The target is an SRPBCC family protein from Actinomycetes, possibly a single domain of it: MIRNVHSRDLGVPAGPFVDRIQELWPPAWGRQEFDRPLGVGADGGHGPIRYHCTEYVPGSSITFEFSDRDGTHTLSASGTVLTHELIGRFALARRLQWALVIRWLHDACLEDFLDGCERAAGREPAAPARWSPWVRLVRRAFGLLMRQRQRA

The starting antibody Fv, with its heavy and light chains each numbered sequentially: VH: QVQLVQSGGEVKKPGASVKVSCKASGYDISYNAISWVRQAPGQGLEWMGWIDAYNRKIKYAQKVQGRVSMTIDTHTSTANMELRSLRSDDTAVYYCAKILIILTVKKTYYEIDVWGQGTTVTVSS VL: DVVMTQSPLSLPVTLGQPASISCRSSQSVLDSNGNYYLSWFQQRPGQSPRRLIYKASNRASGVPDRFSGSGSGTDFTLKISRVEAEDVGVYYCMQDFQSPFTFGGGTKVEIK

Predicted starting complex, target first:
Amino acid sequence: MIRNVHSRDLGVPAGPFVDRIQELWPPAWGRQEFDRPLGVGADGGHGPIRYHCTEYVPGSSITFEFSDRDGTHTLSASGTVLTHELIGRFALARRLQWALVIRWLHDACLEDFLDGCERAAGREPAAPARWSPWVRLVRRAFGLLMRQRQRA
Amino acid sequence: QVQLVQSGGEVKKPGASVKVSCKASGYDISYNAISWVRQAPGQGLEWMGWIDAYNRKIKYAQKVQGRVSMTIDTHTSTANMELRSLRSDDTAVYYCAKILIILTVKKTYYEIDVWGQGTTVTVSS
Amino acid sequence: DVVMTQSPLSLPVTLGQPASISCRSSQSVLDSNGNYYLSWFQQRPGQSPRRLIYKASNRASGVPDRFSGSGSGTDFTLKISRVEAEDVGVYYCMQDFQSPFTFGGGTKVEIK
């Protein structure tokens, strides 16, 4: 079982940022788009990552299930802290893909997202996210491949 | 800090009406619901209904249906419950409670988490 | 309506000893996502209720870890591992799976 957690203290109540996940999603990682307005039952994702909303507590948390693998991701608020948690029960091939490639993209995306949330909260992140050379390389390769497959 | 502060206690005669107010702070009342629960002297808790400001829905307990009205004023962050045609068995402590609204694919669930301090209503002839 | 049956009605306990309170629902309170909509509240003398447990087993914020909830099917239990003087009061289970929300009759915990 894979568990990946990213948190950021926004310095203001974090609840409203849960409702704004789609608005604040970093464009460099593909727009977060759905087949209907964001809410329970909305089906979509960003780039090649597909998921649908299964639970929504307004101003508090929103949960998505992956459409093509066993797992979830949740954005939640507690006080001024915004937390993103990914839980995956991936098959061996996807676990290897995660460890070598996808985890690093995911980490970079979520840190960009949380930087954006912190800026929207009115302050500059102390340590702004920076993409590693590995992330830059993989993004270039995946961007090219995913555009051809229309997974964006 | 989430807090619900209720209006003061009241003494009423049978046949009158009472309005209990509940001021919410520390969260956005428009994204939530409020439940009303009462407790007669020496007795347990009895659910009276809820008002859902987010989905714009109200549900009253059957026992008080027709005599109760619940409103939320999102501008003042205040919920009100009015109980009409009071009887002596309406004597109780009345609580408002914050409800977390949990939206799922199949239905909406409501989860009580924070309670107000209570308002004593005494109905005596 | 879902009937919630608590036992015992009165529970005298010795300080430092465990306490266990039982709650049974007349029908399922389990949703399709595997969540039980069963909460436990504590009401100290002269005070409003305070949430201890939600979704059968999750401790609410600020609640000491000596409180725990468990259960499956229609049978639920609240346990206090070591009773303290401040634990005196009446404990209620409640289902919020469907309207009307219904409470158990209460269990009065007192120090003997």
């Amino acid at each position: 079982m894979i568990r990946n957690v990213h948190s950021r203290d926004l310095g203001v109540p974090a609840g409203p940022f849960v409702d704004r996940i789609q608005e604040l999603w970093p464009p460099a990682w593909g727009r977060q788009e759905f087949d209907r307005p964001l809410g329970v039952g909305a089906d979509g994702g960003h780039g090649p990552i597909r998921y649908h909303c299964t639970e929504y507590v307004p101003g508090s948390s929103i949960t998505f299930e992956f459409s093509d693998r066993d797992g979830t991701h949740t954005l939640s608020a507690s006080g001024t802290v915004l937390t993103h948690e990914l839980i995956g029960r991936f098959a061996l091939a996807r676990r290897l893909q995660w460890a070598l490639v996808i985890r690093w993209l995911h980490d970079a995306c979520l840190e960009d997202f949380l930087d954006g949330c912190e800026r929207a909260a009115g302050r500059e992140p102390a340590a702004p996210a920076r993409w590693s050379p590995w992330v830059r390389l993989v993004r270039r390769a995946f961007g090219l491949l995913m555009r051809q497959r229309q997974r964006a | 800090q989430v807090q619900l502060v209720q209006s003061g206690g009241e003494v009423k005669k049978p046949g009158a009406s009472v309005k209990v107010s509940c001021k919410a702070s520390g969260y956005d009342i428009s994204y939530n619901a409020i439940s009303w629960v009462r407790q007669a002297p020496g007795q347990g808790l009895e659910w009276m209904g809820w008002i859902d400001a987010y989905n714009r829905k109200i549900k009253y307990a059957q026992k008080v249906q027709g005599r109760v009205s619940m409103t939320i004023d999102t501008h003042t962050s205040t919920a009100n419950m009015e109980l009409r045609s009071l009887r002596s068995d309406d004597t109780a402590v009345y609580y408002c409670a914050k409800i977390l609204i949990i939206l799922t694919v199949k239905k909406t669930y409501y989860e009580i988490d924070v309670w107000g301090q209570g308002t004593t209503v005494t109905v005596s002839s | 309506d879902v009937v919630m049956t608590q036992s015992p009605l009165s529970l005298p306990v010795t300080l430092g000893q465990p306490a266990s309170i039982s709650c049974r629902s007349s029908q399922s309170v389990l949703d399709s996502n595997g969540n039980y909509y069963l909460s436990w509240f504590q009401q100290r003398p002269g005070q409003s209720p305070r949430r201890l447990i939600y979704k059968a087993s999750n401790r609410a914020s600020g609640v000491p870890d000596r409180f725990s909830g468990s259960g499956s099917g229609t049978d639920f239990t609240l346990k206090i591992s070591r009773v303290e003087a401040e634990d005196v009061g009446v404990y209620y289970c409640m289902q919020d799976f469907q309207s009307p929300f219904t409470f158990g009759g209460g269990t009065k915990v007192e120090i003997k």

All the structures and effects described here are computed, with each design judged at its predicted binding interface, and none has been measured.

## Methionine at heavy 101

What does heavy Ile101→Met do to a residue that only grazes the target's Tyr56, Val57 and Pro58? The design is predicted to bind much more weakly, and the starting antibody remains the current lead. The model can no longer place the antibody on the target with confidence. Such light contacts don't explain so large a loss, but the branched isoleucine may brace the CDR-H3 loop in a way that flexible methionine cannot.

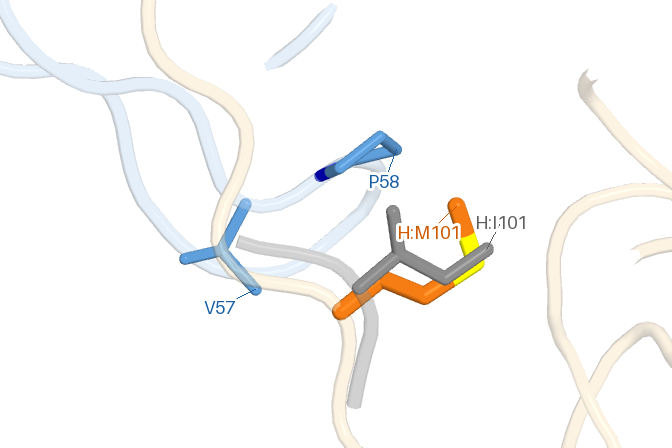
Heavy Ile101→Met, laid onto the earlier design's pose near target Val57 and Pro58, with the old side chain in gray, the new one in orange and target residues in blue. These views use one predicted model apiece and draw its polar contacts as dashes; some don't hold up in repeat predictions, and the text doesn't count them.

## Leucine at heavy 102

Heavy Ile102 rests against target Glu55 and Val57, so how does Ile102→Leu fare? Predicted binding is far weaker, and the mutation is dropped. No reliable bound arrangement emerges. Leucine is the same size as isoleucine but branches one carbon farther from the backbone, which suggests that this site is sensitive to shape.

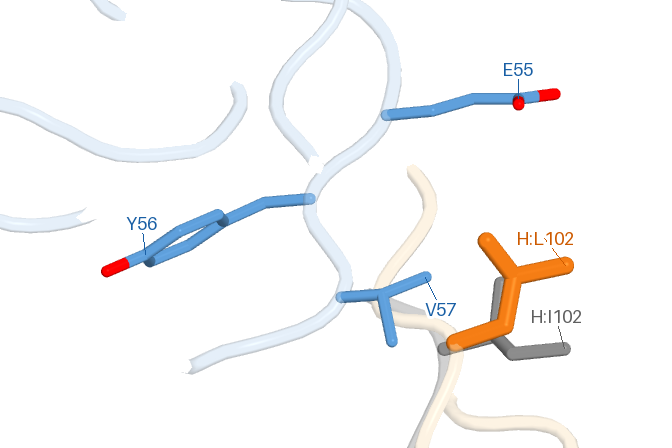
Heavy Ile102→Leu beside target Glu55, Tyr56 and Val57.

## Isoleucine at heavy 103

And what about heavy Leu103→Ile? The leucine lies against target Tyr56 and Pro58, and its backbone hydrogen-bonds to the backbone of Tyr56. This design is predicted to bind more tightly and becomes the current lead.

Ile103 keeps those interactions and also reaches target Val40, while heavy Leu100 settles against target Val57. The new shape probably fills this hydrophobic patch better without disturbing the backbone pairing.

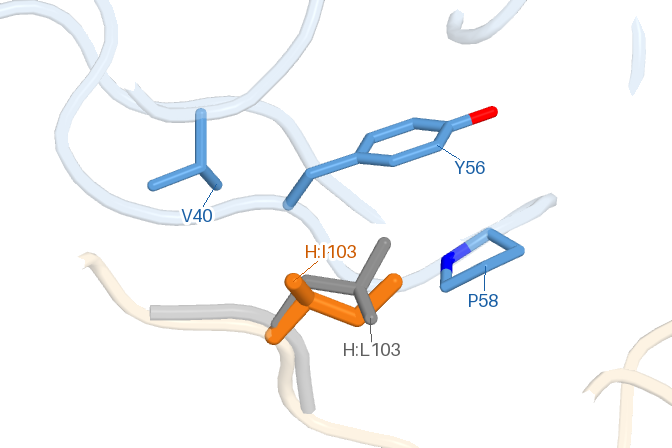
Heavy Leu103→Ile with target Val40, Tyr56 and Pro58.

## Threonine at heavy 102

How does heavy Ile102→Thr affect the position that leans on target Glu55 and Val57? The result is much weaker predicted binding, so Ile102 stays. The model finds no convincing way to dock this variant. Threonine branches where isoleucine does, but it is shorter and carries a hydroxyl, so it likely offers too little nonpolar surface to Val57.

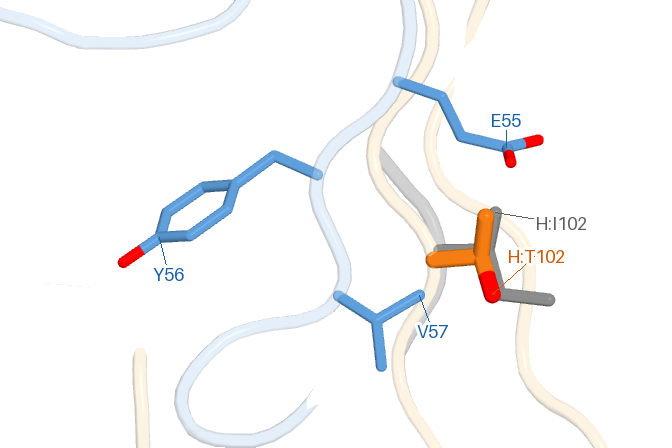
Heavy Ile102→Thr next to target Glu55, Tyr56 and Val57.

## Heavy 102 and 104 together

What happens with heavy Ile102→Thr + Thr104→Tyr? Ile102 contacts target Glu55 and Val57, while Thr104 only brushes Val40, Thr54 and Glu55. The pair is predicted to bind far more weakly than the current lead and is set aside.

The bound position is uncertain. Since Thr102 causes a large loss alone, all we learn about Tyr104 is that it does not make up for it.

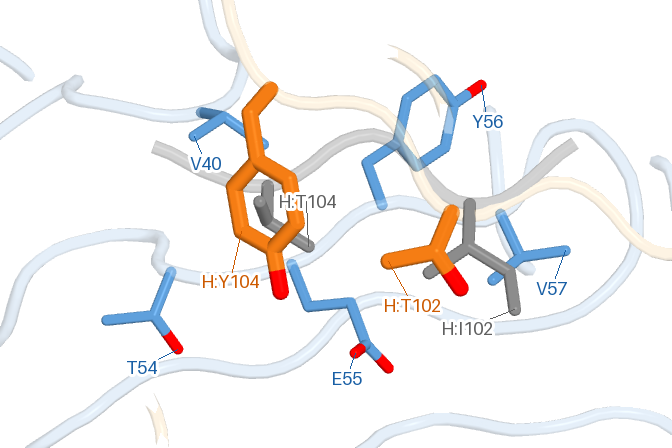
Heavy Ile102→Thr + Thr104→Tyr, laid onto the earlier design's pose by target Val40 and Thr54 through Val57.

## Arginine at heavy 31

In the current lead, heavy Tyr31 of CDR-H1 sits against target Asp19 and Pro58. What comes of Tyr31→Arg? Binding is predicted to be tighter, and this design takes over as the current lead.

Arginine gives up Pro58 but stays against Asp19, forming a salt bridge with it and a hydrogen bond to target Tyr56. The likely advantage is that a positive charge now complements an acidic group that previously faced a neutral side chain.

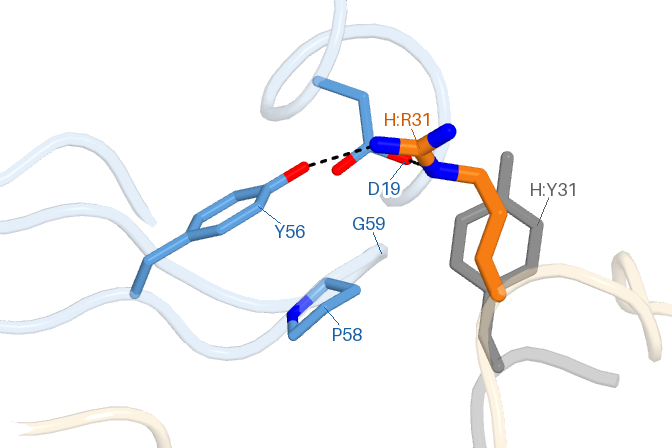
Heavy Tyr31→Arg among target Asp19, Tyr56, Pro58 and Gly59.

## Heavy 54 and 100 together

Heavy Tyr54 in CDR-H2 lies on target Pro58, and heavy Leu100 touches Val57. Where does Tyr54→Ser + Leu100→Ile take the design? It is predicted to bind much more weakly, and neither mutation is kept.

The model cannot settle on a complex. Aromatic rings stack well on proline, and serine has no such surface, while Ile100 could alter the shape of CDR-H3. Either change, or both, might be responsible.

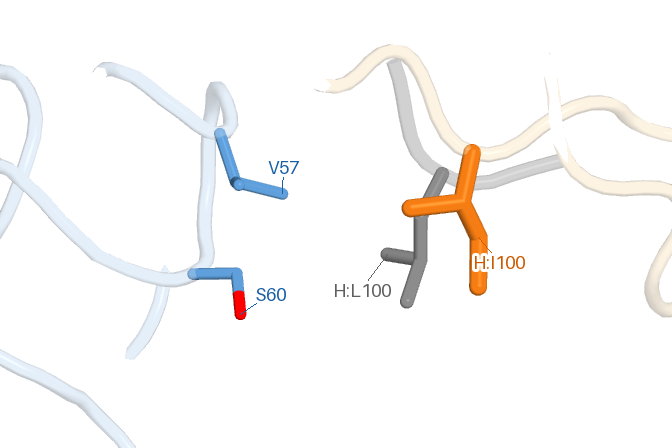
Heavy Leu100→Ile, one of the two mutations, near target Val57 and Ser60.

## Heavy 54 and 103 together

How does the antibody respond to heavy Tyr54→Arg + Ile103→Val? Both original residues touch target Pro58, and Ile103 also contacts Val40 and pairs its backbone with Tyr56, which it rests against. Far weaker binding is predicted, leaving the current lead in place.

There is no trustworthy pose to inspect. Arginine replaces a ring with a flexible, charged chain, and valine is a carbon short of isoleucine. Both could loosen the fit around Pro58, though their effects can't be separated.

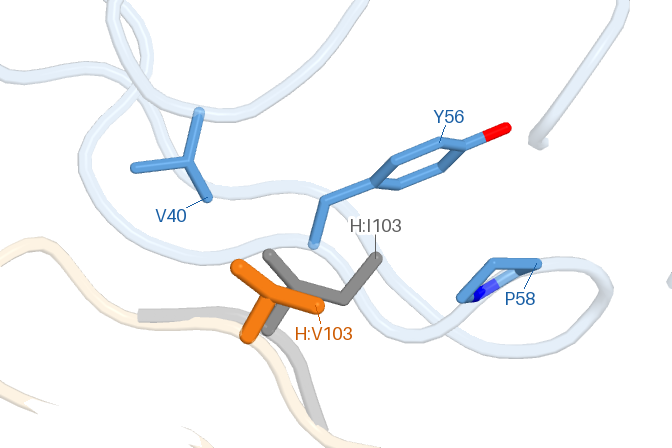
Heavy Ile103→Val, one of the two mutations, with target Val40, Tyr56 and Pro58.

## Alanine at heavy 31

What is the effect of heavy Arg31→Ala, given that the arginine forms a salt bridge with target Asp19 and a hydrogen bond to Tyr56? The design is predicted to bind more weakly, so Arg31 is retained. Alanine makes only a glancing contact with target Pro58. It has neither the reach nor the charge to engage Asp19, which suggests that the arginine's interactions contribute to predicted binding.

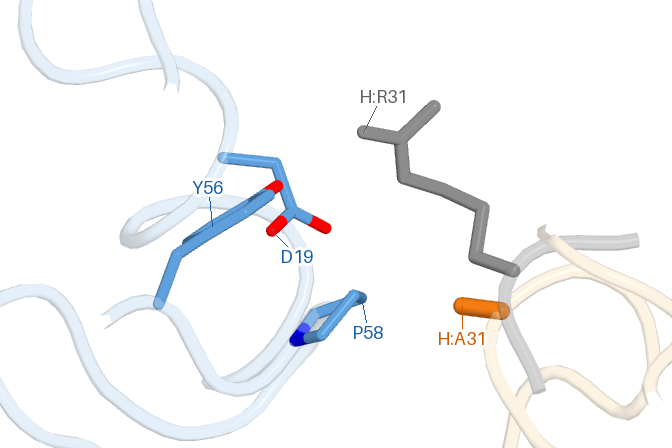
Heavy Arg31→Ala near target Asp19, Tyr56 and Pro58.

## Heavy 32 and 99 together

Heavy Asn32 just skims target Pro58, and heavy Ile99 has no consistent contact with the target. What does Asn32→Tyr + Ile99→Met bring? This combination is predicted to bind more tightly, and both mutations pass into the current lead.

Tyr32 hydrogen-bonds to the backbone of target Gly59, and heavy Thr104 now rests against target Glu55. Met99 still makes no lasting contact. Tyrosine's longer reach is a plausible explanation, but methionine could be adjusting CDR-H3 from behind, so the gain belongs to the pair.

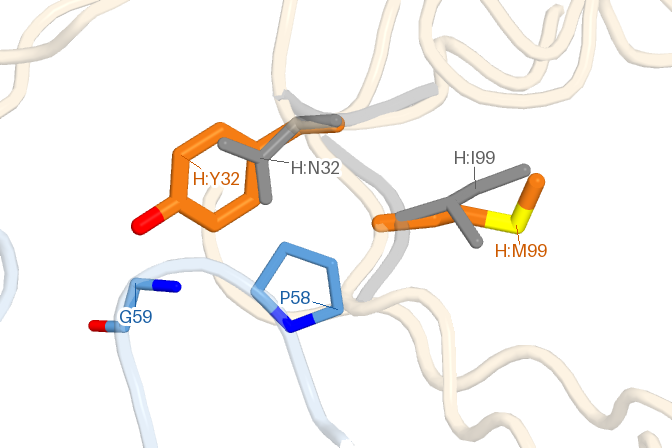
Heavy Asn32→Tyr + Ile99→Met, with target Pro58 and Gly59.

## Lysine at light 33

Light Asn33, in CDR-L1, makes faint contact with target Glu55. Does light Asn33→Lys change anything? Predicted binding is about the same, and the current lead is unchanged. The lysine only brushes target Thr54 and Glu55, with no salt bridge. At this edge of the interface it probably stays exposed to water, where a nearby opposite charge offers little.

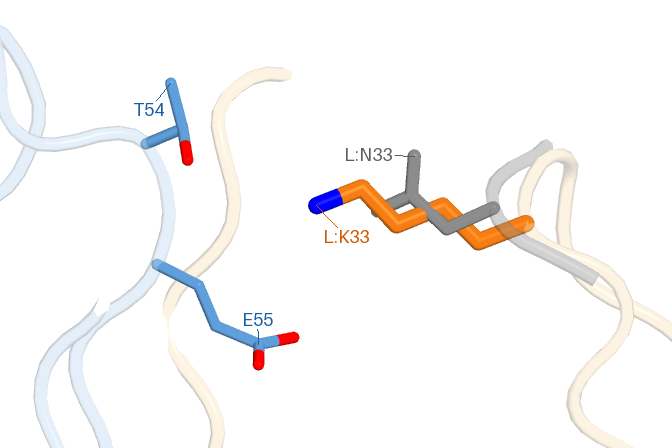
Light Asn33→Lys beside target Thr54 and Glu55.

## Phenylalanine at heavy 31

How does heavy Arg31→Phe compare with an arginine that engages target Asp19 and Tyr56? Weaker binding is predicted, and the arginine stays.

Phenylalanine lies against Asp19 and Pro58, much as tyrosine did, but forms neither the salt bridge nor the hydrogen bond. Filling the space is apparently less useful here than meeting the aspartate's charge.

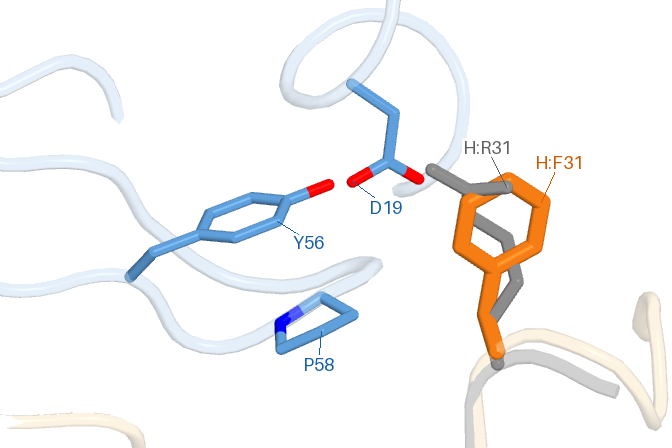
Heavy Arg31→Phe with target Asp19, Tyr56 and Pro58.

## Heavy 54 and 102 together

With heavy Tyr54 on target Pro58 and heavy Ile102 against Glu55 and Val57, what follows from Tyr54→Trp + Ile102→Val? The design is predicted to bind much more weakly and is not carried forward.

Both new residues keep their predecessors' partners, although heavy Arg31 loses its hydrogen bond to target Tyr56. These contacts hardly explain a loss of this size. A larger ring and a smaller aliphatic side chain may shift the fit, but neither can be singled out.

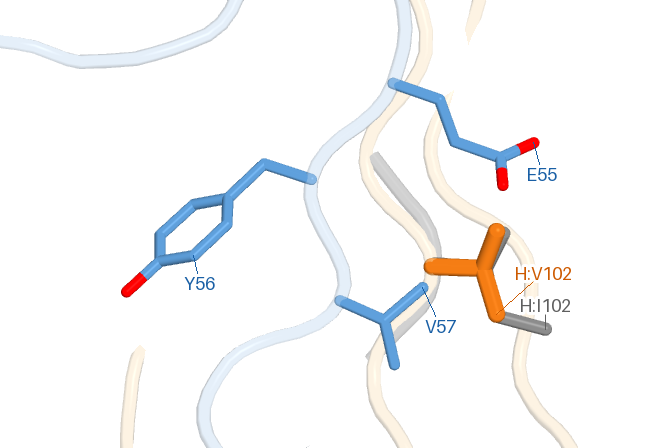
Heavy Ile102→Val, one of the two mutations, by target Glu55, Tyr56 and Val57.

## Serine at light 33

What does light Asn33→Ser do where asparagine only grazes target Glu55? The design is predicted to bind about as well as the current lead, which stays as it is.

Serine makes no regular contact with the target. Heavy Arg31 also loses its close packing against target Asp19, though not the salt bridge, and heavy Thr104 eases away from Glu55. These contacts, like light 33 itself, seem to matter little.

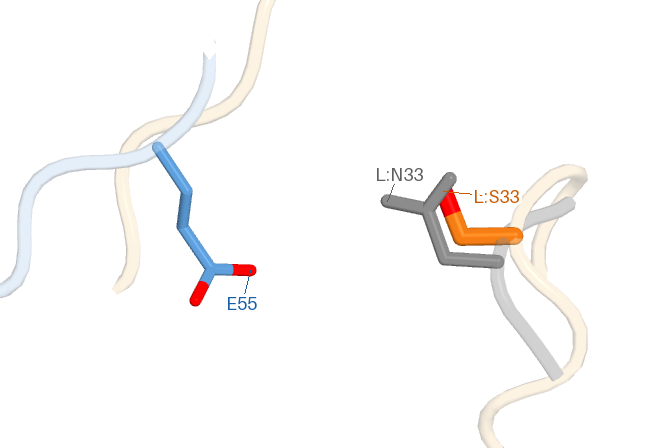
Light Asn33→Ser near target Glu55.

## Leucine at heavy 102 in a new background

How does heavy Ile102→Leu behave now that the surrounding loops have changed, with Ile102 still against target Glu55 and Val57? Once again, predicted binding is far weaker and the mutation is discarded. The antibody's placement becomes unreliable, as it did before. The same result in both backgrounds suggests that the preference for isoleucine's shape is a feature of this site.

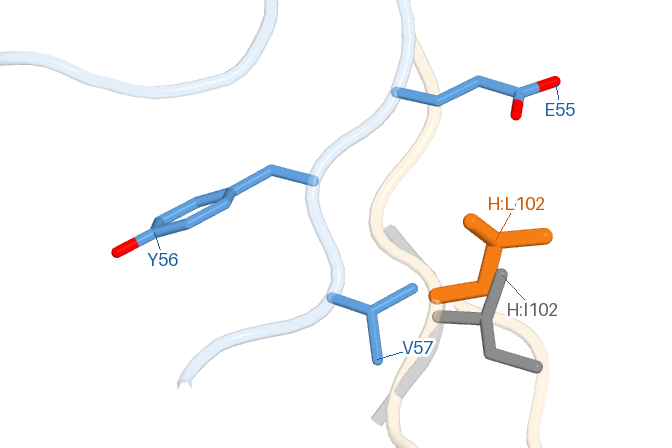
Heavy Ile102→Leu alongside target Glu55, Tyr56 and Val57.

## Lysine at heavy 31

Heavy Arg31 lies against target Asp19, forms a salt bridge with it and hydrogen-bonds to Tyr56. What difference does Arg31→Lys make? Predicted binding is essentially unchanged, and the current lead keeps its arginine.

Lysine preserves the salt bridge without the other interactions. Since tyrosine, alanine and phenylalanine all fall short of arginine, a positive charge that reaches Asp19 looks like the important ingredient.

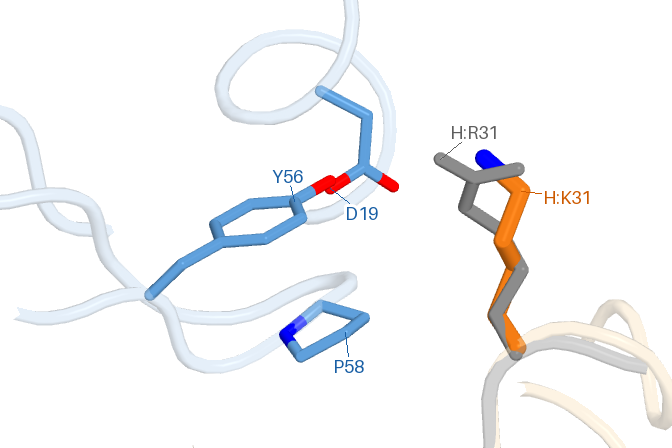
Heavy Arg31→Lys with target Asp19, Tyr56 and Pro58.

## What this target wants

The best design overall carries heavy Tyr31→Arg + Asn32→Tyr + Ile99→Met + Leu103→Ile, with the light chain unchanged. It has a confidently modelled interface and is predicted to bind far more tightly than the starting antibody.

Its sequence is: VH: QVQLVQSGGEVKKPGASVKVSCKASGYDISRYAISWVRQAPGQGLEWMGWIDAYNRKIKYAQKVQGRVSMTIDTHTSTANMELRSLRSDDTAVYYCAKMLIIITVKKTYYEIDVWGQGTTVTVSS VL: DVVMTQSPLSLPVTLGQPASISCRSSQSVLDSNGNYYLSWFQQRPGQSPRRLIYKASNRASGVPDRFSGSGSGTDFTLKISRVEAEDVGVYYCMQDFQSPFTFGGGTKVEIK

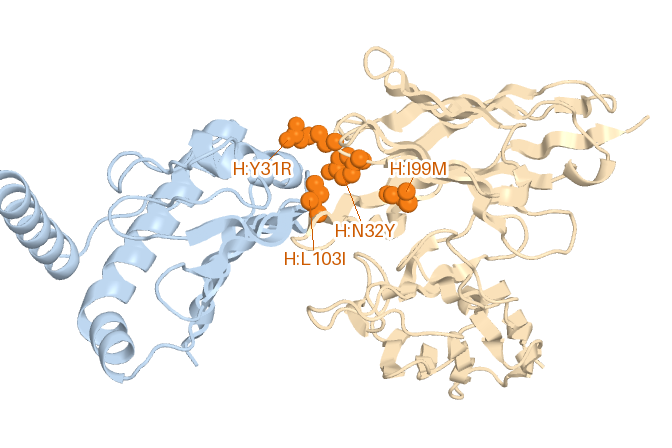
The whole final complex, with the target in pale blue, the antibody in pale orange and the side chains that differ from the start as orange spheres.

The predictions favor a closely fitted, largely hydrophobic CDR-H3 along the target's strand from Thr54 to Val57. They prefer isoleucine at heavy 102, against Glu55 and Val57, and at heavy 103, which pairs its backbone with Tyr56 and reaches Val40 and Pro58. Heavy Thr104 and Val105 extend the contact over Glu55 and Thr54.

Around that core, they favor a long, positive side chain at heavy 31, either arginine or lysine, to meet target Asp19. Heavy Tyr32, which reaches the backbone of target Gly59, is favored in combination with Met99. Heavy Tyr54 on target Pro58 is worth keeping, although its replacements were only tried alongside other mutations.

The changes to avoid are uncharged residues at heavy 31, leucine or threonine at heavy 102, and methionine at heavy 101, even though that position hardly meets the target. Light 33 accepts lysine or serine without a predicted gain, so the heavy chain is where side-chain choice appears to count.